Mutational analysis of a minibinder against a CULT domain-containing protein

The starting design is a three-helix minibinder of 69 residues, modeled against the strands and loops of a CULT domain-containing protein from Pseudomonadota. All structures are computed, and every binding outcome is a prediction drawn from them rather than a measurement.

Target sequence: MQFVLNHYWFKKNEFETDKRFREERKEDLAKERSKKILCKYCKNHITNMDDAILVEDKHTHTFSNPAGYIYTINCYQSAPGCLVAGESTDEFSWFKGYDWQLAFCNSCHEHLGWLFTNGQQFYALISDRLSQDV

Starting design: NERLERFRRLAVGFLERLARERDPARRRAIAREAARKIAEFGPGIPDDDGLERFARRVSRALAEVLAAQ

In silico complex, binder last:
């Protein structure tokens, strides 16, 4: 009886400590994901870390175009700070099956990236045209 | 807004030049020049057959951004 009760208390105490550690980690991750992502040029609020997603198993992709521009893009489910413009097209799409439109900062109109759509949607935003609110 | 004015001039200039040009080779040259100037906006640049569509698409998007002001 005594050994069983001490063992249970020890197991319970480990569980409580492990639970508290996991809760602290969840809070830290939630805080990081609530951070704002801003337009580098005008500091307009574009999206949040919480909106970050994986597309084809990656959040960050690097692509080039034939004119010599190299884009490192980050993927977001939503970007309310963007103004989307132009007709949707699949021409030269980096993501098979997705159409794209241009996405601009809705305040300063800097080109920030693209909205990709295929029944679903995500924003591919050029990482060096964004800054993180610290 | 200097950046928007530059983009406005590109969009209007490209559309006006194409409206006046009938020769297919000259239209392709106009489209290639425009595509080079706006290449940073696209994920890729088409070959010769797609240059006019690409340049028109980007020019139209820039005009939409300017109109939203």
């Amino acid at each position: 009886m005594q050994f069983v009760l001490n063992h249970y208390w020890f197991k319970k105490n480990e569980f409580e400590t492990d639970k508290r550690f996991r809760e602290e980690r969840k809070e830290d991750l939630a805080k990081e994901r609530s951070k704002k992502i801003l337009c580098k040029y005008c500091k307009n609020h574009i999206t949040n870390m919480d909106d970050a997603i994986l597309v084809e198993d990656k959040h960050t992709h690097t692509f080039s175009n034939p004119a010599g521009y190299i884009y490192t893009i980050n993927c977001y489910q939503s970007a309310p700070g963007c103004l989307v413009a132009g007709e949707s097209t699949d021409e030269f799409s980096w993501f098979k099956g997705y159409d794209w439109q241009l996405a601009f900062c809705n305040s300063c109109h800097e080109h920030l990236g693209w909205l990709f759509t295929n029944g679903q949607q995500f924003y591919a935003l050029i990482s060096d045209r964004l800054s993180q609110d610290v | 807004n200097e950046r928007l004015e530059r983009f406005r001039r590109l969009a209007v200039g490209f559309l006006e030049r194409l409206a006046r040009e009938r020769d297919p080779a000259r239209r392709r040259a106009i489209a290639r020049e425009a595509a080079r100037k706006i290449a940073e906006f696209g994920p890729g640049i088409p070959d010769d057959d797609g240059l006019e569509r690409f340049a028109r698409r980007v020019s139209r998007a820039l005009a939409e951004v300017l109109a939203a002001q």

The end of the binder's second helix and the following loop sit in a largely aromatic patch. Binder Phe41 rests against target Leu102, Phe104 and His111, and binder Pro43 against target Trp94, Trp100 and Trp114. Arginines on the binder's first and third helices pair with target Glu87, Glu91 and Glu110. Each variant mutates the working design, meaning the best binder so far, and is compared with it.

1. Gly44 to Trp and Glu64 to Phe add two aromatic side chains. The loop glycine grazes target Asn65, Pro66 and Phe92, while the glutamate, in helix 3, lies against target Ala85 and hydrogen-bonds to the backbone of Gly86. Computed against the working design, the outcome is negative for binding. The variant cannot be placed reliably. Crowding at the loop or loss of the glutamate's hydrogen bond could be responsible.

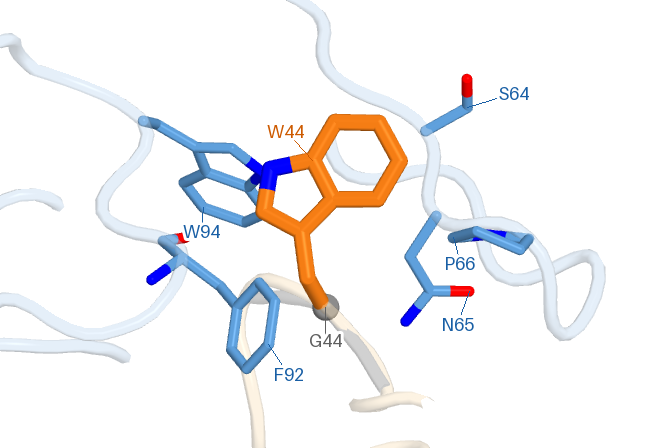
Gly44 to Trp, with the old residue in gray, the new one in orange, and target residues including Asn65, Pro66 and Phe92 in blue. These views use one predicted model apiece and draw its polar contacts as dashes; the discussion ignores those that don't recur across predictions.

2. Phe41 to Met and Pro43 to Glu replace the ring beside target Leu102, Phe104 and His111 and the proline among the target's tryptophans. So modified, the binder is predicted to bind less readily. No dependable pose emerges. A carboxylate is probably costly to bury among aromatic rings, and methionine lacks phenylalanine's flat face.

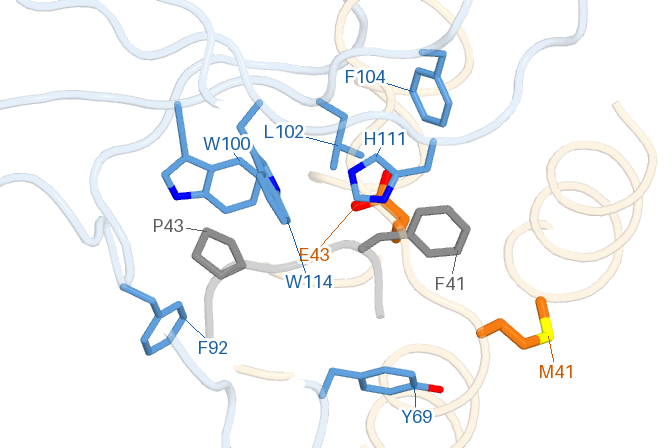
Pro43 to Glu and Phe41 to Met, overlaid on the working design's pose, near target Trp100, Phe104 and Trp114.

3. Glu40 to Ala accompanies Pro43 to Glu, which again alters the tryptophan contact. Binder Glu40, in helix 2, leans on target Tyr69 and makes a backbone hydrogen bond to Tyr71. The predicted call is worse, and the binder's position is uncertain. Glutamate at position 43 is the suspect shared with the previous variant, though neither isolates it.

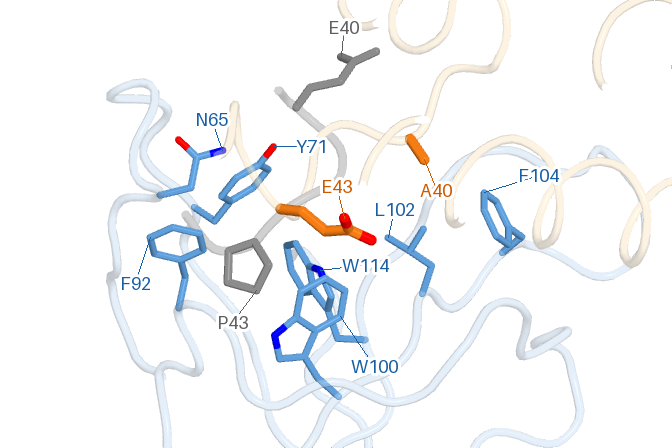
Pro43 to Glu and Glu40 to Ala, with target Tyr71, Trp100 and Trp114.

4. Arg3 to Tyr, Gly44 to Phe and Ala61 to Leu alter, respectively, a salt bridge to target Glu110, a glancing contact near target Pro66 and packing against target Ala85. Taken as a set, they appear to disfavor binding in the model. The new contacts are unresolved. Tyrosine cannot keep the charge pair, and the other two side chains may be too bulky.

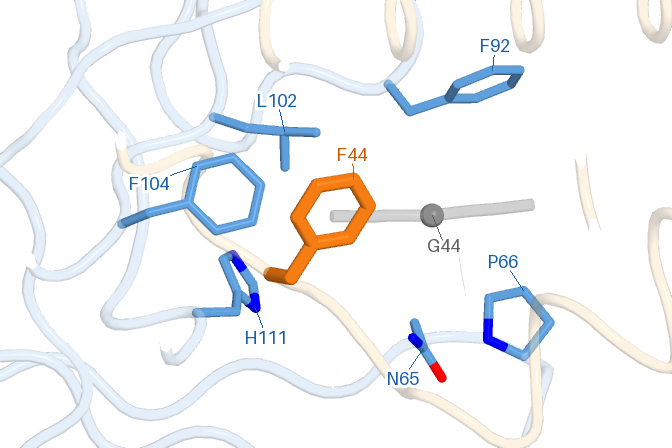
Gly44 to Phe, overlaid on the working design's pose, near target Asn65, Pro66 and Phe92.

5. Glu40 to Gln and Glu64 to Pro remove the acids lying against target Tyr69 and Ala85. This variant of the working design is predicted to be a weaker binder, and it has no well-defined placement. Proline cannot reproduce the side-chain hydrogen bond to target Gly86 and may distort the end of helix 3.

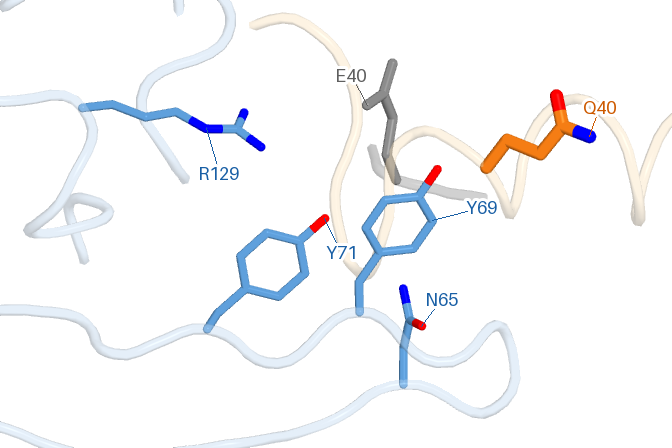
Glu40 to Gln, overlaid on the working design's pose, near target Asn65, Tyr69 and Tyr71.

6. Phe7 to Ile, in helix 1, and Leu51 to Val, in helix 3, shrink two hydrophobic residues that make no consistent contact with the target. The variant is expected to show much stronger binding, and both mutations are carried forward. Neither new residue engages the target, so direct contacts do not explain the gain. One possibility is that the helices fit together differently and present the binding surface better.

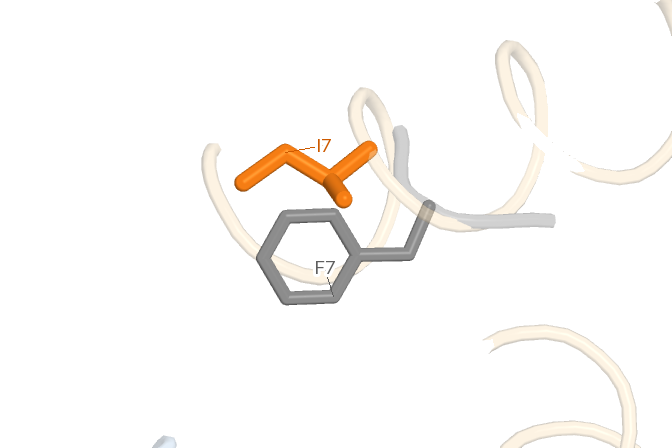
Phe7 to Ile, with no target residue near enough to be drawn.

7. Glu40 to Pro, Gly42 to Ala and Phe54 to Tyr are combined. The glutamate contacts target Tyr69 and Tyr71, the loop glycine's backbone bonds to target Asn65, and the phenylalanine in helix 3 has no stable target partner. Relative to the working design, the computed outcome is strongly negative for binding. Pro40 preserves the glutamate's contacts, but Ala42 loses the hydrogen bond and only brushes target Tyr71, Trp100 and Trp114, while Tyr54 stays unengaged. The loop may be seated less well, despite new packing of binder Phe41 on target Phe104 and binder Ile45 on target Asn65.

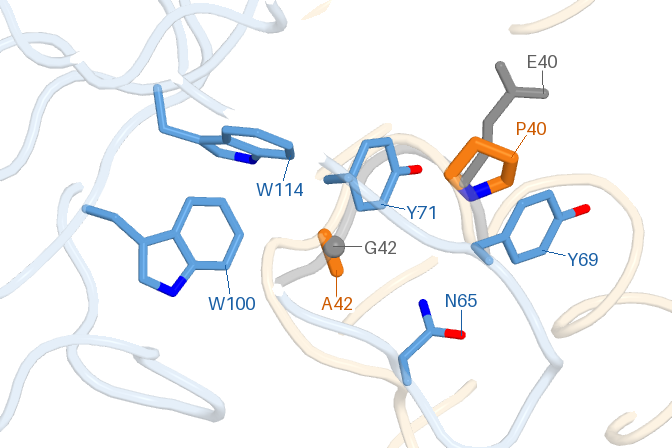
Glu40 to Pro and Gly42 to Ala, with target Asn65, Tyr69, Tyr71 and Trp100.

8. Gly42 to Ala and Phe54 to Tyr now come with Arg57 to Val. This helix 3 arginine forms salt bridges with target Glu87 and Glu91 and touches Thr89. Here the predicted call is better, and all three mutations enter the working design. Val57 rests on target Glu87, Ala42 keeps the bond to target Asn65, and binder Ala42, Tyr54 and Val58 all meet target Trp100. Binder Arg53 trades its salt bridge with target Glu91 for hydrogen bonds to Thr89 and the Ser88 backbone. Covering the tryptophan plausibly outweighs the lost interactions, which also include binder Phe41 with target Leu102 and the hydrogen bond from binder Pro43 to target Trp94.

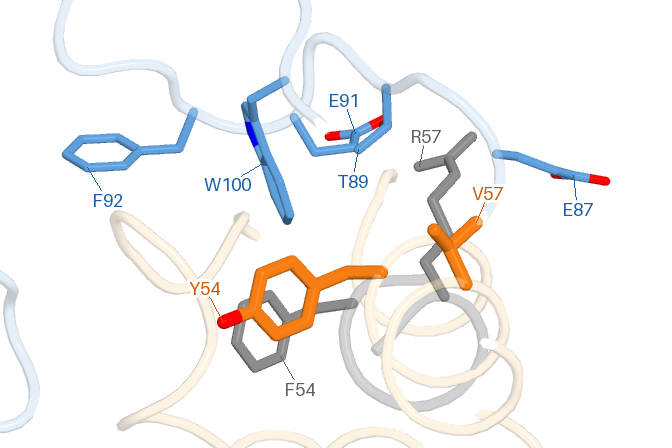
Arg57 to Val and Phe54 to Tyr, with target Glu87, Glu91 and Trp100.

9. Glu40 to Ile and Val57 to Tyr change the residues resting on target Tyr69 and Glu87. With these mutations, the binder is predicted to bind far less readily. Ile40 retains the old contacts and Tyr57 adds target Thr89. Elsewhere, binder Arg8 gains target His109, but binder Arg3, Ala39 and Arg53 lose polar links to target Glu110, Asn65 and Ser88, respectively. Such scattered losses suggest that the new side chains disturb the overall fit.

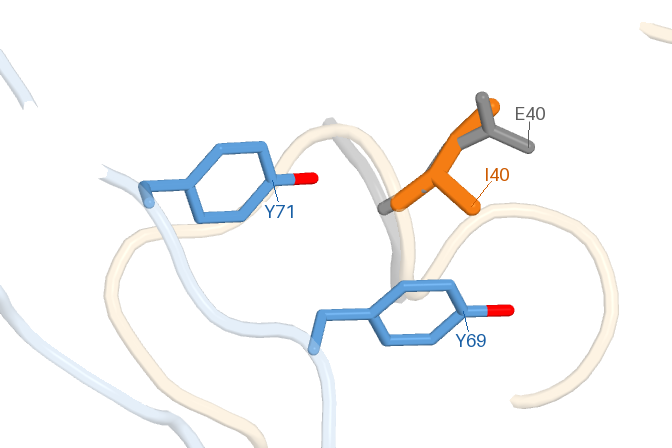
Glu40 to Ile, with target Tyr69 and Tyr71.

10. Glu40 to Asp shortens the side chain on target Tyr69, and Gly50 to Ile enlarges a loop residue that skims target Glu91. Together they appear to disfavor modeled binding strongly. No trustworthy complex results. Aspartate is a poorer helix former than glutamate, and isoleucine may resist a backbone turn that glycine allows.

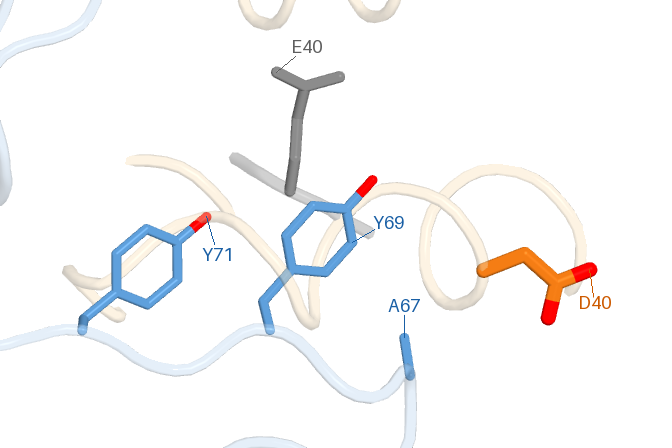
Glu40 to Asp, overlaid on the working design's pose, near target Ala67, Tyr69 and Tyr71.

11. Phe41 to Thr, Pro43 to Gln and Val57 to Ile alter the contacts with target His111, the tryptophan cluster and Glu87, respectively. The resulting variant is a much weaker binder by prediction, with an unsettled pose. Putting polar side chains into the aromatic patch seems a likelier cause than the modest enlargement at position 57.

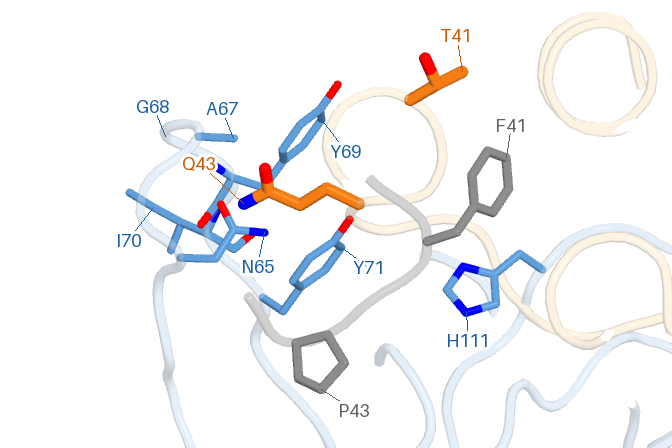
Pro43 to Gln and Phe41 to Thr, overlaid on the working design's pose, near target Tyr69, Tyr71 and His111.

12. Glu33 to Asp and Glu40 to Pro both fall in helix 2. The first site has no lasting target contact, and the second touches target Tyr69 and Tyr71. The variant is expected to bind more strongly and becomes the working design. Asp33 remains unengaged and Pro40 keeps the existing contacts, but the binder shifts. Its Asn1 now hydrogen-bonds to target His109 and its Arg3 to the backbone of target Cys108, while its Ala42 releases target Asn65 and Trp100 and its Leu4 leaves target Glu110. This reseating may underlie the gain. All three mutations of variant 7 are now present, so their effect apparently depends on Val57, Asp33 or both.

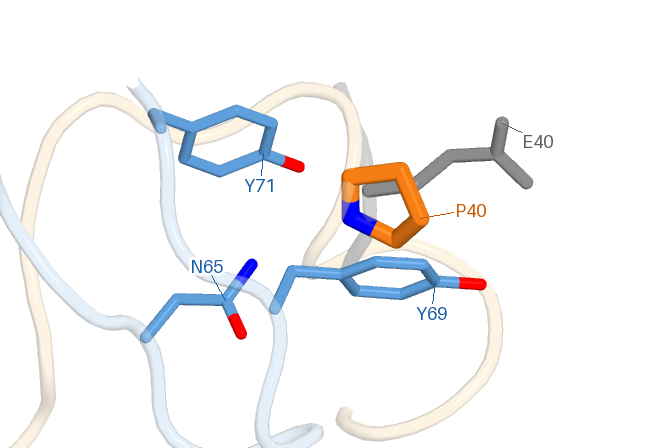
Glu40 to Pro, with target Asn65, Tyr69 and Tyr71.

13. Leu4 to Phe enlarges the helix 1 residue against target Phe104 and His109, and Leu62 to Val shortens the helix 3 residue against target Leu102. The computed comparison with the working design is strongly negative for binding. The model offers no reliable arrangement. Both sites stay hydrophobic, which suggests that size and shape matter here.

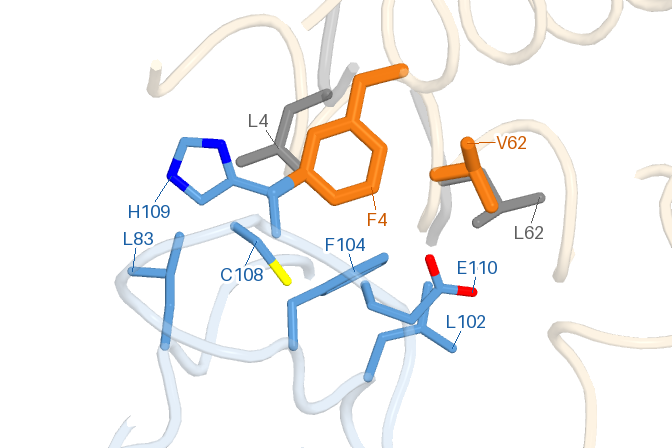
Leu4 to Phe and Leu62 to Val, with target Leu102, Phe104 and His109.

14. Phe41 to Tyr is paired with Pro43 to Gln. The phenylalanine now lies against target Leu102 and His111. The proline nestles among target Trp94, Trp100, Trp114 and Phe116, with its backbone bonded to Trp94. Thus altered, the binder is predicted to engage the target far less readily. Its contacts cannot be assigned. Glutamine probably sacrifices both the compact ring and the backbone restraint of proline, and the tyrosine hydroxyl may add to the cost.

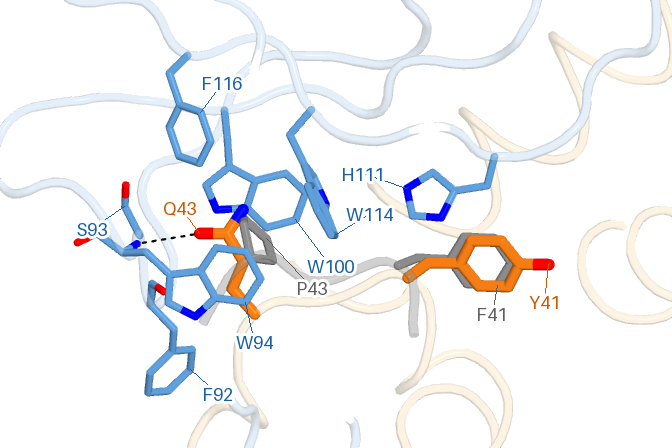
Pro43 to Gln and Phe41 to Tyr, with target Trp94, Trp100, His111 and Trp114.

15. Leu4 to Ala, Pro43 to Gln and Ile45 to Val affect three parts of the target surface: Phe104 and His109, the tryptophan cluster, and Asn65 and Pro66. The prediction is far worse, with no clear binding mode. Losing proline is again a plausible cause, compounded by trimming two hydrophobic contacts.

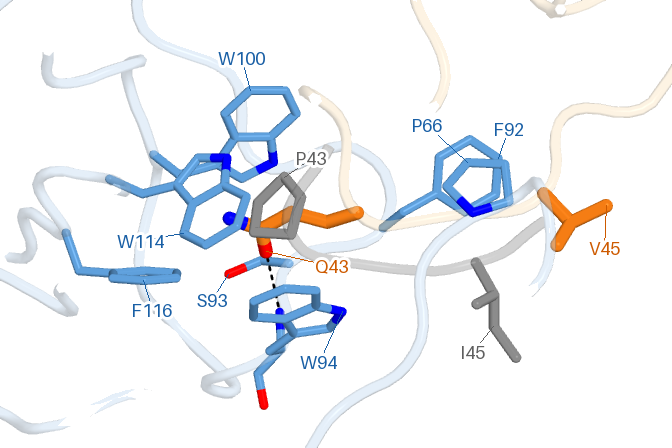
Pro43 to Gln and Ile45 to Val, with target Pro66, Trp94, Trp100 and Phe116.

16. Leu4 to Val reduces the side chain at target Phe104 and His109, while Phe41 to Trp expands the ring at target Leu102 and His111. As a pair, they appear to disfavor binding heavily in the model. The pose is indeterminate. Valine may fall short of its partners, or the indole may exceed the available space.

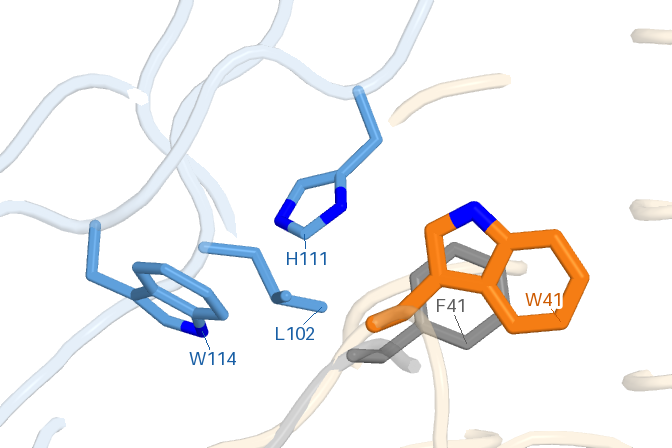
Phe41 to Trp, with target Leu102, His111 and Trp114.

17. Phe41 to Met, Tyr54 to Leu and Val65 to Thr replace the ring at target Leu102 and His111, the ring now at target Phe92, and the nonpolar contact with target Ala85 and Phe104. This version of the working design is modeled as a far weaker binder. It finds no consistent position, perhaps because two flat packing faces disappear as a hydroxyl enters a hydrophobic contact.

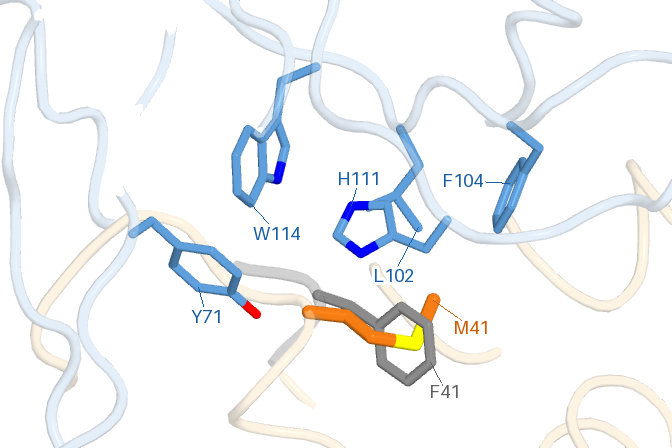
Phe41 to Met, with target Leu102, Phe104, His111 and Trp114.

18. Arg36 to Gln changes a helix 2 residue without a regular target partner, and Phe41 to Tyr adds a hydroxyl to the ring at target Leu102 and His111. The variant is expected to show much weaker binding. Tyr41 keeps target His111 and the backbone bond to Trp114 but no longer meets Leu102. Binder Pro43 also loses its bond to the backbone of target Trp94, and binder Val57 leaves target Thr89. The hydroxyl probably displaces the ring and the adjoining loop, although an indirect effect of Gln36 is not excluded.

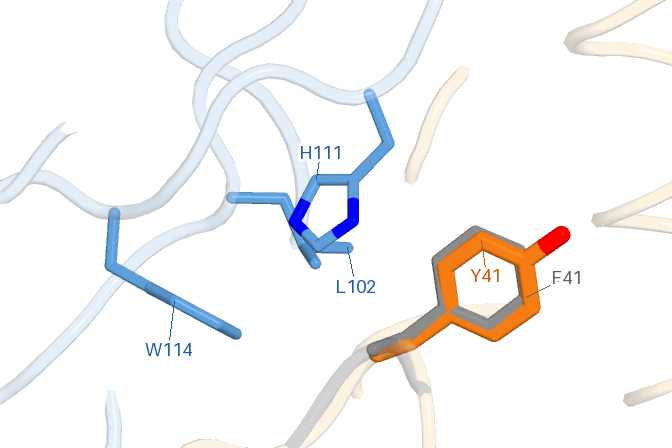
Phe41 to Tyr, with target Leu102, His111 and Trp114.

19. Leu4 to Met and Phe41 to Ile substitute other hydrophobic residues, the first at target Phe104 and His109 and the second at target Leu102 and His111. Computed against the working design, the result is strongly negative for binding. No secure pose is obtained. Branched isoleucine may be a poor replacement for a flat ring, but its effect cannot be separated from that of methionine.

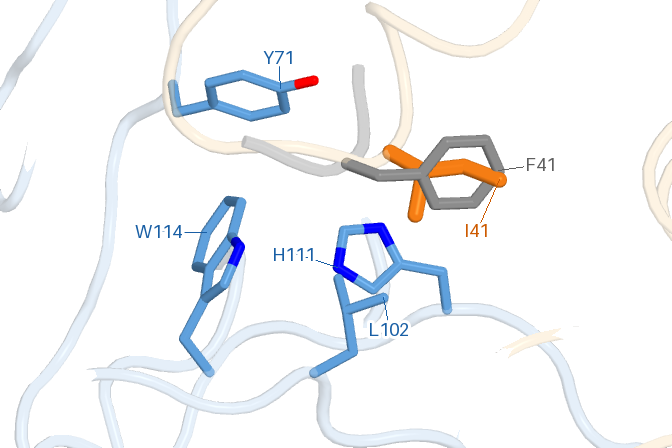
Phe41 to Ile, with target Tyr71, Leu102, His111 and Trp114.

The best design overall is variant 12, which carries Phe7 to Ile, Glu33 to Asp, Glu40 to Pro, Gly42 to Ala, Leu51 to Val, Phe54 to Tyr and Arg57 to Val. It is predicted to bind far better than the starting design, and its interface is modeled with confidence.

Final design: NERLERIRRLAVGFLERLARERDPARRRAIARDAARKIAPFAPGIPDDDGVERYARVVSRALAEVLAAQ

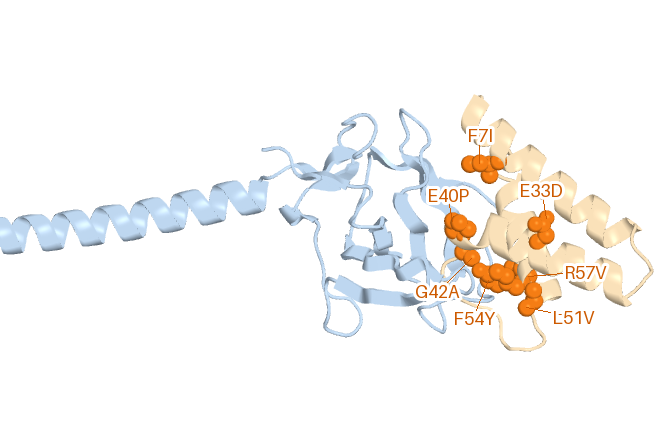
The final complex, with the target in pale blue, the binder in pale orange and the side chains that differ from the start as orange spheres.

For this target, the predictions favor a binder centered on Phe41 and Pro43: an unsubstituted phenyl ring against target Leu102 and His111, and a compact, rigid proline among target Trp94, Trp100, Trp114 and Phe116. Every variant that replaces either fares worse, though always alongside other mutations. The backbones of binder Pro40, Phe41, Pro43 and Gly44 hydrogen-bond to target Tyr71, Trp114, Trp94 and Phe92, respectively, so the shape of this segment probably matters as well.

Around that center, the favored binder has medium-sized aliphatic residues: Leu4, Leu62 and Val65 near target Leu102 and Phe104, and Ile45 at target Asn65 and Pro66. Its aromatic Tyr54 and small Val57 cover target Phe92, and its Arg3, Arg53 and Arg60 pair with target Glu110, Glu91 and Glu87. Away from the interface, the smaller Ile7 and Val51 together bring a large predicted gain.

The predictions disfavor variants with polar, larger or nonaromatic residues at binder position 41, glutamate or glutamine at 43, or bulky replacements for the loop glycines at 44 and 50. The same holds for those that replace binder Leu4 or Glu64. Proline at 40, alanine at 42 and tyrosine at 54 are favored only in a suitable background, and are best judged together with the rest of the binder.